# Fitting a nanobody to a bacterial NlpC/P60 domain

How does a binder grip a surface where acidic, basic and greasy side chains sit close together? Each charge needs a suitable partner, and any polar group that gets buried needs a replacement for the water it loses. This site on a bacterial NlpC/P60 domain-containing protein poses that problem across a helix, strands and loops.

The target sequence: MTDFLRQLPLRFFEVPYEGSQIPAGDYGLGRGANCQRYAYAVLAYFGVVLPPFRSSDLWSDRVHTKKVEGGFEPLDLMLFGPNDSAYGAHVGLWTGQDGVLHLAKSVGVPAIWSLEQFAERPEYRRLIGAKRVRSLPGK

The starting binder, a 117-residue nanobody: QVQLVESGGGLVQSGDSLRLSCTASGRIGRIILMGWYRQAPGKRRELVADINFRGSTNYADSVKGRFTISRDNTKDTVYLQMNSLKPEDTAVYYCNAQILGERWSYWGKGTQVTVSS

In silico complex, binder last:
């Protein structure tokens, strides 16, 4: 899926940031979303359903995802923070070029930022790493 | 393949200064973020300082006012000027660089800094 952005309905670009809308079993966007819920909702639209991980659980997970050291692919989960700790990390999705689709409080609506744009923000300046969803069994 | 080569570590006394350097070689892409982490025995690795592609710097609270990160004109080398060193600064100091490419993050082998009282 080298250009999933063209396949993503317009409503996914109009989601307001809402910090209380964490991942919680469904990934509905009607009341807004935090960064994690938004990323998981996009994945769910493309048929990939993850457990409602908080960022540190996502980072440590080895069952549904694997760490990616480079060669990012579309829909890879990108984790950002002020240092290399995954606790409270900001989560977005690699678009396939130098761009990460994400929903941040400071922006208020979904945006696509380059890695350099993240590095300009104290809260996001370090790319902690990336996680790739494993293939579902029996597909 | 990117390699990070560190230098400048050593044994010094409390109150002394040291200057660490780290040079990135073999890189193809722009370095987005480059800086220093340290790890003391029995502790987790912690951020010391970093500098982004625009020259914006960031410091751990424990080193503010004593340490200065800078970068040369080529942007391939970063320096950590460490003044007023304390025994608590004793650690292995690791250079890290983030570069978009085949591998996004690179670590140096580390250089030991030991500050005796």
């Amino acid at each position: 899926m080298t250009d999933f952005l063209r396949q993503l309905p317009l409503r996914f670009f109009e989601v307001p940031y809402e910090g209380s809308q964490i991942p919680a079993g469904d990934y509905g966007l009607g009341r807004g979303a935090n960064c994690q819920r938004y990323a998981y909702a996009v994945l769910a639209y493309f048929g990939v359903v993850l457990p409602p991980f908080r960022s540190s659980d996502l980072w440590s997970d080895r069952v549904h995802t694997k760490k990616v050291e480079g060669g990012f692919e579309p829909l890879d989960l990108m984790l950002f923070g002020p240092n290399d700790s995954a606790y409270g990390a900001h989560v977005g999705l690699w678009t396939g070029q130098d761009g990460v689709l994400h929903l941040a409080k400071s922006v208020g609506v979904p945006a696509i930022w380059s890695l350099e744009q993240f590095a300009e923000r104290p809260e996001y300046r370090r790319l902690i790493g990336a996680k790739r969803v494993r293939s579902l069994p029996g597909k | 393949q990117v390699q990070l080569v560190e230098s400048g570590g050593g044994l010094v006394q409390s109150g002394d200064s040291l200057r660490l350097s780290c040079t990135a070689s073999g890189r193809i892409g722009r370095i987005i973020l480059m800086g220093w982490y340290r790890q003391a025995p029995g502790k987790r690795r912690e951020l010391v300082a970093d500098i982004n592609f625009r020259g914006s710097t960031n410091y751990a609270d424990s080193v503010k006012g004593r340490f200065t990160i800078s970068r040369d004109n080529t942007k391939d080398t970063v320096y950590l000027q460490m003044n007023s060193l304390k025994p608590e600064d004793t650690a292995v100091y690791y250079c890290n660089a983030q570069i978009l490419g085949e591998r996004w993050s690179y670590w140096g082998k580390g250089t030991q800094v030991t500050v005796s009282s």

All structures and binding effects here are computed predictions, with no experimental measurements behind them. Residues are numbered sequentially along each chain, without an antibody numbering scheme. Every swap is made in the binder, on the running best.

## R103N+W104Y

In the binder's CDR3 loop, R103 only grazes target E69 and G70. W104 lies against target E69, F72, L127, I128 and G129 and hydrogen-bonds to the backbones of V68 and E69. Would this variant be predicted to bind more weakly than the starting design, or more strongly?

More strongly, most likely, and it becomes the running best. Y104 keeps the backbone pairing with target E69 and trades the V68 bond for one to the I128 backbone. N103 remains peripheral, so tyrosine seems the likelier contributor, though the swaps are not separated.

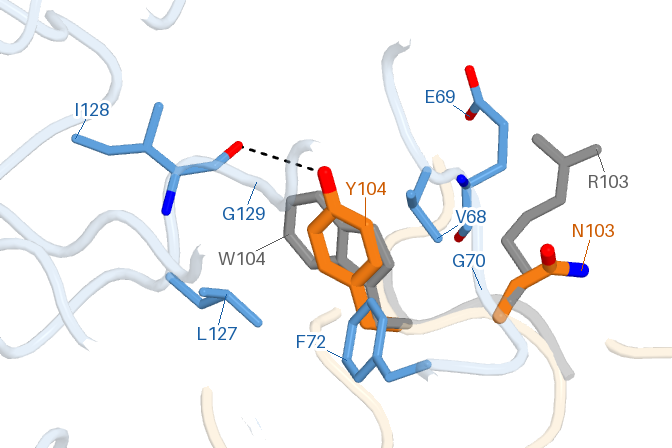
R103N+W104Y near target E69, F72 and I128, with old side chains in gray, new ones in orange and target residues in blue. In every panel, a dashed line is a polar contact in that particular model; only those that persist from model to model count as bonds in the text.

## Y104F

Y104 hydrogen-bonds to the backbone of target I128, and phenylalanine is the same ring without the hydroxyl. How would you describe the predicted impact on binding?

Negative, most likely, so tyrosine stays. F104 rests on target F72, L115 and L127 but loses the I128 bond, suggesting that the hydroxyl helps anchor the ring.

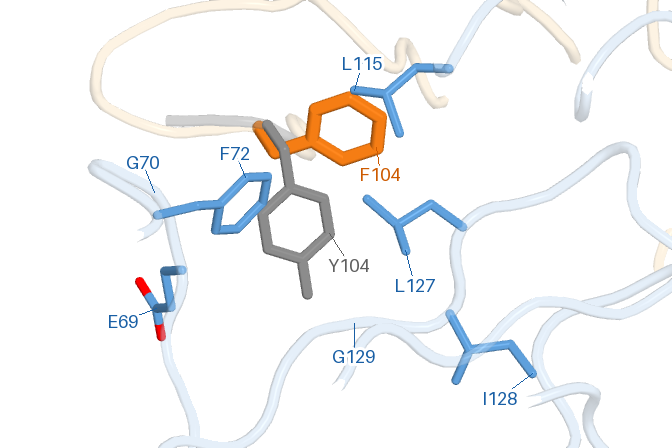
Y104F beside target F72, L115, L127 and I128.

## L33W

L33, in CDR1, leans on target R125 and R126. With a bulky tryptophan there, how does the binder compare with the running best?

It is predicted to bind comparably, and leucine stays. W33 touches target R126 and bonds to the L127 backbone, but the binder shifts. Its D50 gains a salt bridge to target R126 while its R30 loses one to target E116, so gains and losses plausibly cancel.

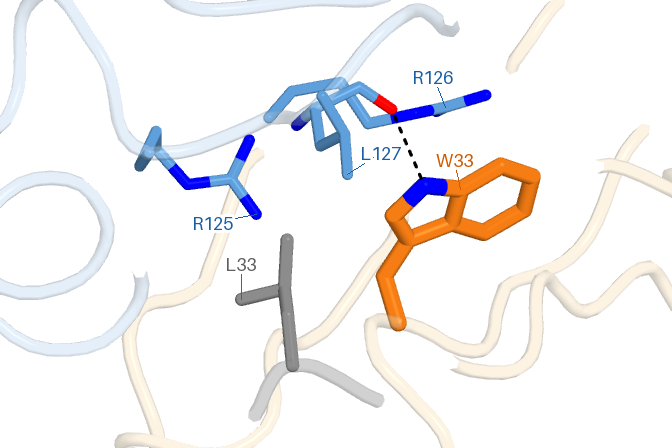
L33W with target R125, R126 and L127.

## L33R+F53D

L33 touches target R125 and R126, while F53, in CDR2, covers target E116, A119 and E120. If both became charged, would the expected result be a stronger or weaker binder?

Much weaker, by prediction, and the pair is dropped. The variant has no reliable modelled placement. Each swap puts a charge beside like charges, so repulsion at either position could be responsible.

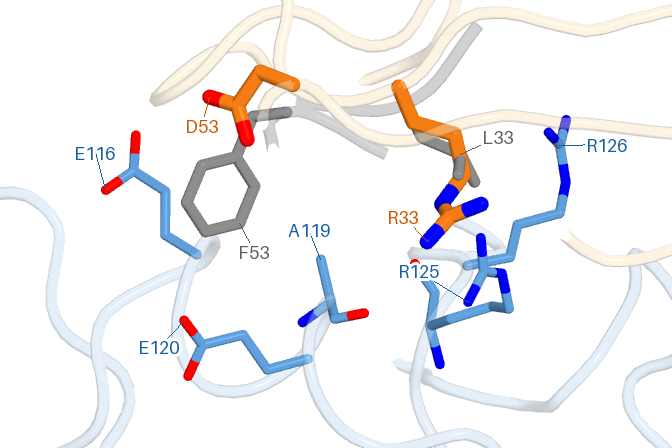
L33R+F53D overlaid on the earlier pose, near target E116, E120, R125 and R126.

## D50Q+R54Y

In CDR2, D50 forms a salt bridge with target R125, and R54 forms one with target E120. Would a variant with both neutralized be expected to bind more weakly than the running best, or more strongly?

Far more weakly, most likely, so neither swap is kept. No dependable binding geometry emerges, probably because neutral side chains cannot replace the charge pairing.

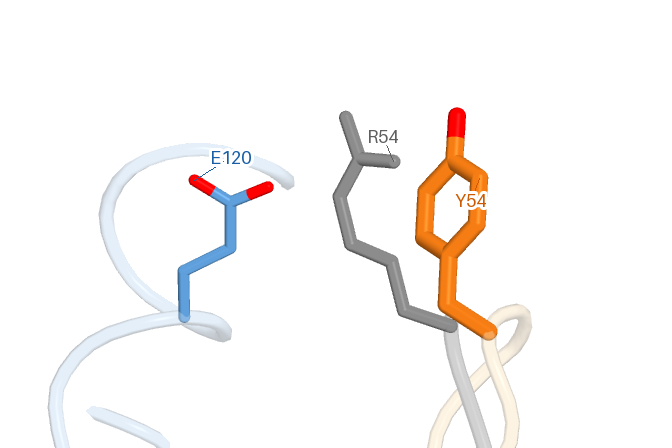
R54Y overlaid on the earlier pose, beside target E120.

## L33T+Y104G

These swaps shrink L33, which contacts target R125 and R126, and remove the Y104 ring from target F72 and L127. What is the computed impact on binding?

Strongly negative, most likely, and the running best stands. The modelled complex becomes uncertain. Glycine gives up both ring and hydroxyl and may loosen CDR3, though threonine could share the blame.

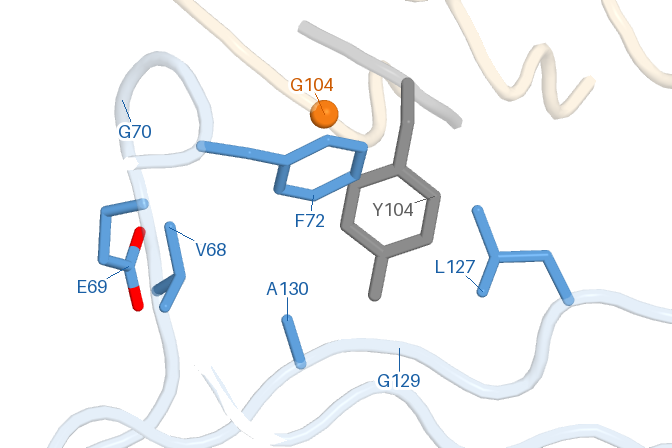
Y104G near target E69, F72, L127 and G129.

## I51P+N103W

I51 only brushes target R125, and N103 does the same at target E69 and G70. Following these swaps, how does the binder compare with the running best?

It is predicted to bind far worse, with no trustworthy pose, and is set aside. The old contacts don't explain this. Proline may distort the backbone beside binder D50, or tryptophan may crowd its neighbors.

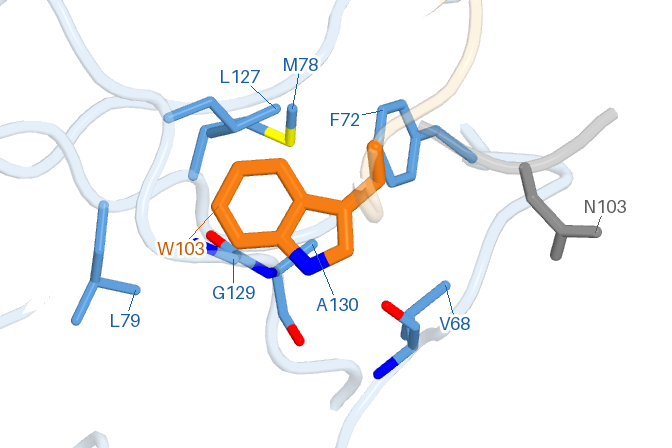
N103W overlaid on the earlier pose, with target V68, F72 and L127.

## R30Q+N96G

R30, in CDR1, makes a salt bridge with target E116, and N96, in CDR3, hydrogen-bonds to target R126. Would swapping both be predicted to give a stronger or weaker binder?

A much weaker one is expected, so both originals stay. Where the variant sits is unclear. Glutamine lacks the charge and glycine the side chain, and either loss could matter.

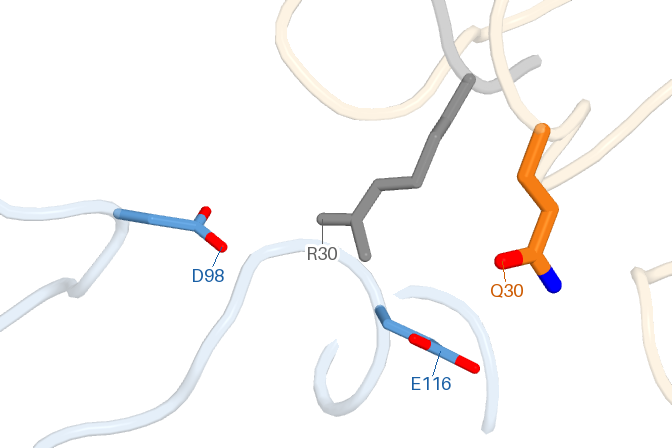
R30Q with target D98 and E116.

## Q98E

The binder's Q98, in CDR3, nestles against target R126 and L127 and hydrogen-bonds to the L127 backbone. With the similarly shaped glutamate there, would the variant be predicted to bind more weakly, or more strongly?

Far more weakly, most likely, and glutamine stays. No convincing complex is predicted. Glutamate cannot donate a hydrogen bond to a backbone carbonyl, and burying its charge may cost more than nearby target R126 repays.

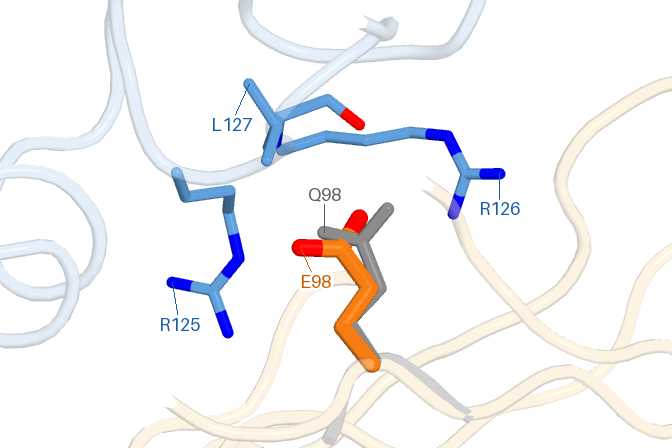
Q98E overlaid on the earlier pose, by target R125, R126 and L127.

## D50E+R54Y

D50, paired with target R125, keeps its charge but grows longer, while R54, paired with target E120, becomes tyrosine. How would you describe the modelled impact?

Strongly negative, most likely, with no settled pose, and the pair is discarded. Keeping an acid at binder position 50 does not rescue R54Y. That casts suspicion on losing arginine, although glutamate might also fit poorly.

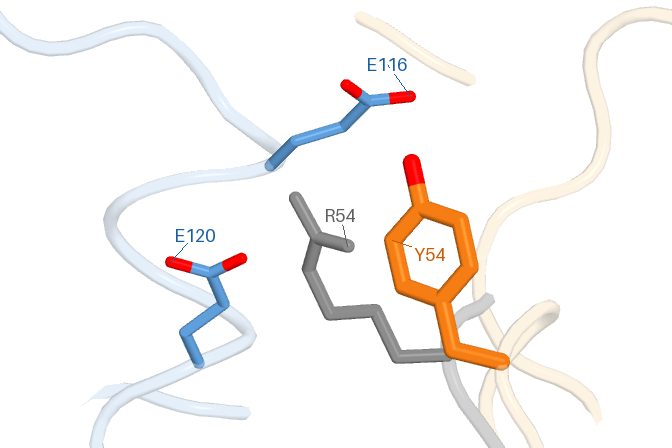
R54Y overlaid on the earlier pose, near target E116 and E120.

## F53Y+N58R

In CDR2, F53 lies over target E116, A119 and E120, and N58 rests against target R125. Following these swaps, how does binding compare with the running best?

It is predicted to be better, and both swaps carry forward. Y53 adds a hydrogen bond to target E120, and R58 reaches the backbone of target P82, despite the like charge of target R125 nearby. Either bond could help. CDR3 also adjusts: L100 meets target F72, and G101 takes over from E102 in pairing with target G71.

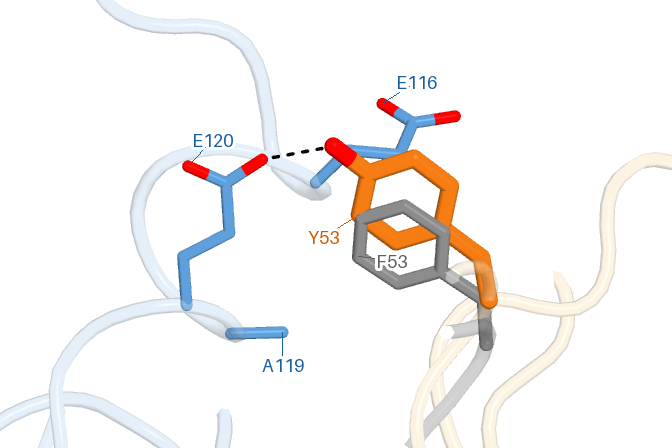
F53Y against target E116, A119 and E120.

## Q98I+G101N

Binder Q98 bonds to the backbone of target L127, and binder G101 pairs backbone to backbone with target G71. Would replacing both be expected to make a stronger or weaker binder?

Much weaker, by prediction, so neither swap survives. The variant cannot be placed with confidence. Isoleucine's side chain cannot hydrogen-bond, and asparagine may resist a turn that glycine allows.

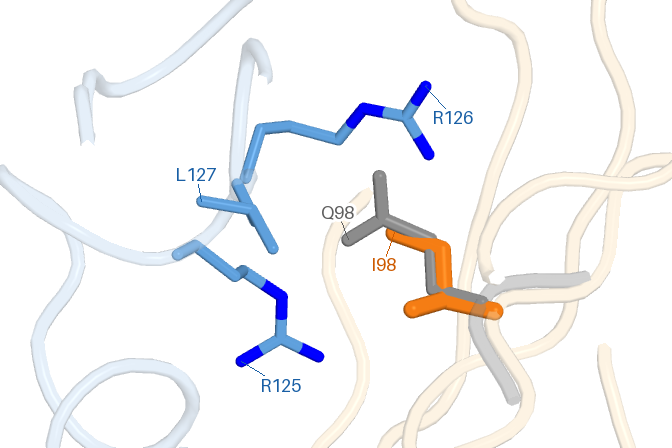
Q98I overlaid on the earlier pose, with target R125, R126 and L127.

## Q98N

Binder Q98 touches target R126 while bonding to the L127 backbone. Asparagine offers the same amide, one carbon shorter. Would this variant be expected to bind more weakly, or more strongly?

Far more weakly, most likely, and glutamine stays again. N98 still bonds to target L127 but no longer rests on R126, and binder G101 loses its bond to target G71. Reach may matter, but binder Y37 and R45 gain contacts with target D84, so the contacts don't fully explain so large a drop.

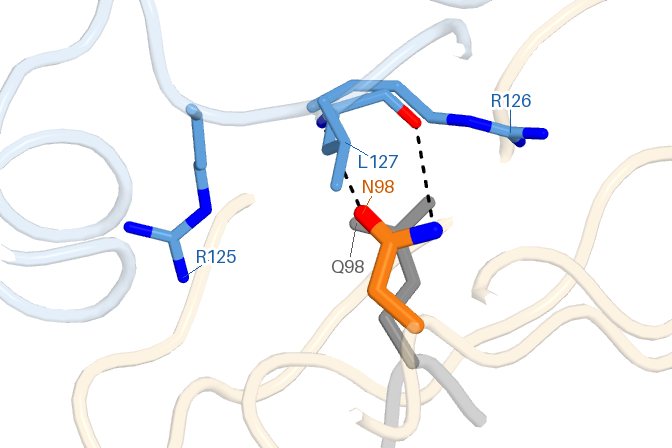
Q98N beside target R125, R126 and L127.

## E102R

E102, in CDR3, now only skims target E69, G70 and G71. What is the predicted impact of reversing its charge?

Positive, most likely, and this becomes the running best. R102 pairs backbone to backbone with target G71. Glutamate made that bond in earlier designs, so the underlying benefit may be relief of repulsion near target E69.

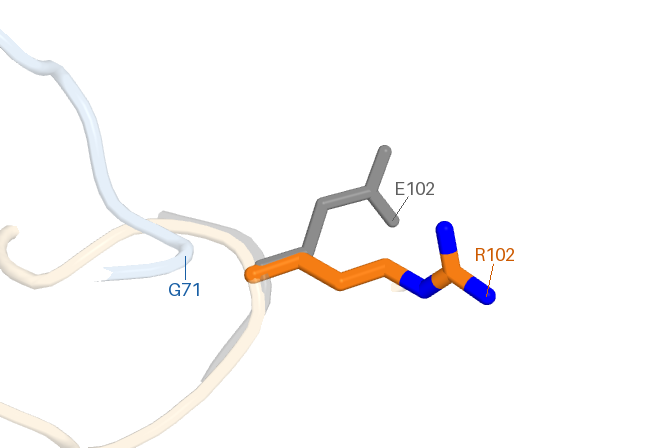
E102R next to target G71.

## D50G+R54F

Binder D50 and R54 still form salt bridges with target R125 and E120, respectively. With glycine and phenylalanine in their places, how does the binder compare with the running best?

It is expected to bind far worse and is not kept. Its position on the target is unresolved, as with the other swaps of this pair, which again points to lost charge pairing.

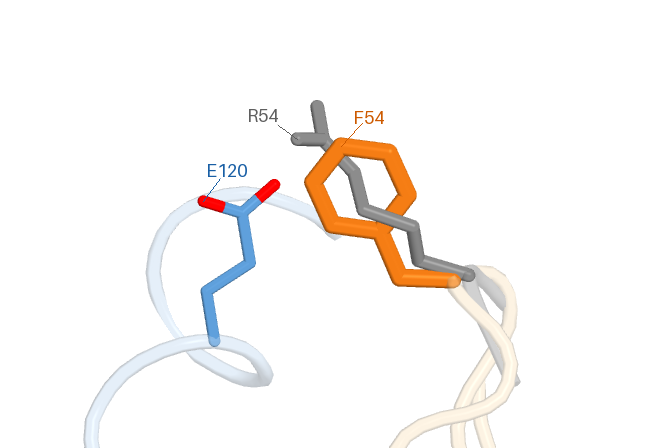
R54F overlaid on the earlier pose, beside target E120.

## What this target wants

The overall best carries F53Y+N58R+E102R+R103N+W104Y and is predicted to bind far better than the start, with a confidently modelled interface.

Its sequence: QVQLVESGGGLVQSGDSLRLSCTASGRIGRIILMGWYRQAPGKRRELVADINYRGSTRYADSVKGRFTISRDNTKDTVYLQMNSLKPEDTAVYYCNAQILGRNYSYWGKGTQVTVSS

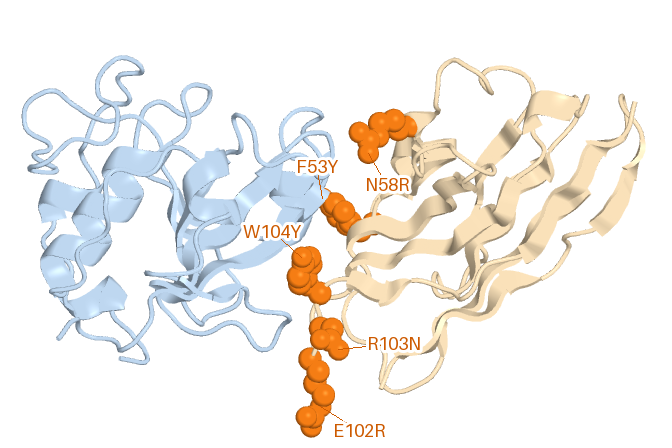
The whole final complex, with the target in pale blue, the binder in pale orange and side chains that differ from the start as orange spheres.

The predictions favor matched charges: binder R30 and R54 facing target E116 and E120, and binder D50 facing target R125. Around them, the favored design has Y53 on the target helix, R58 reaching target P82 and N96 bonding to target R126. All were changed only in pairs, so their individual worth is inferred. Binder position 33 accepts leucine or tryptophan.

In CDR3, the predictions favor precise bonds to the target's backbone: glutamine at 98 for target L127, and tyrosine at 104 for target I128, with its ring against target F72. They also prefer arginine to glutamate at binder position 102.

They argue against shortening or charging binder Q98 and against removing the Y104 hydroxyl. With less certainty about individual swaps, they also disfavor giving up salt bridges, putting proline at binder position 51, and replacing hydrophobic contacts with charges that match the target's own.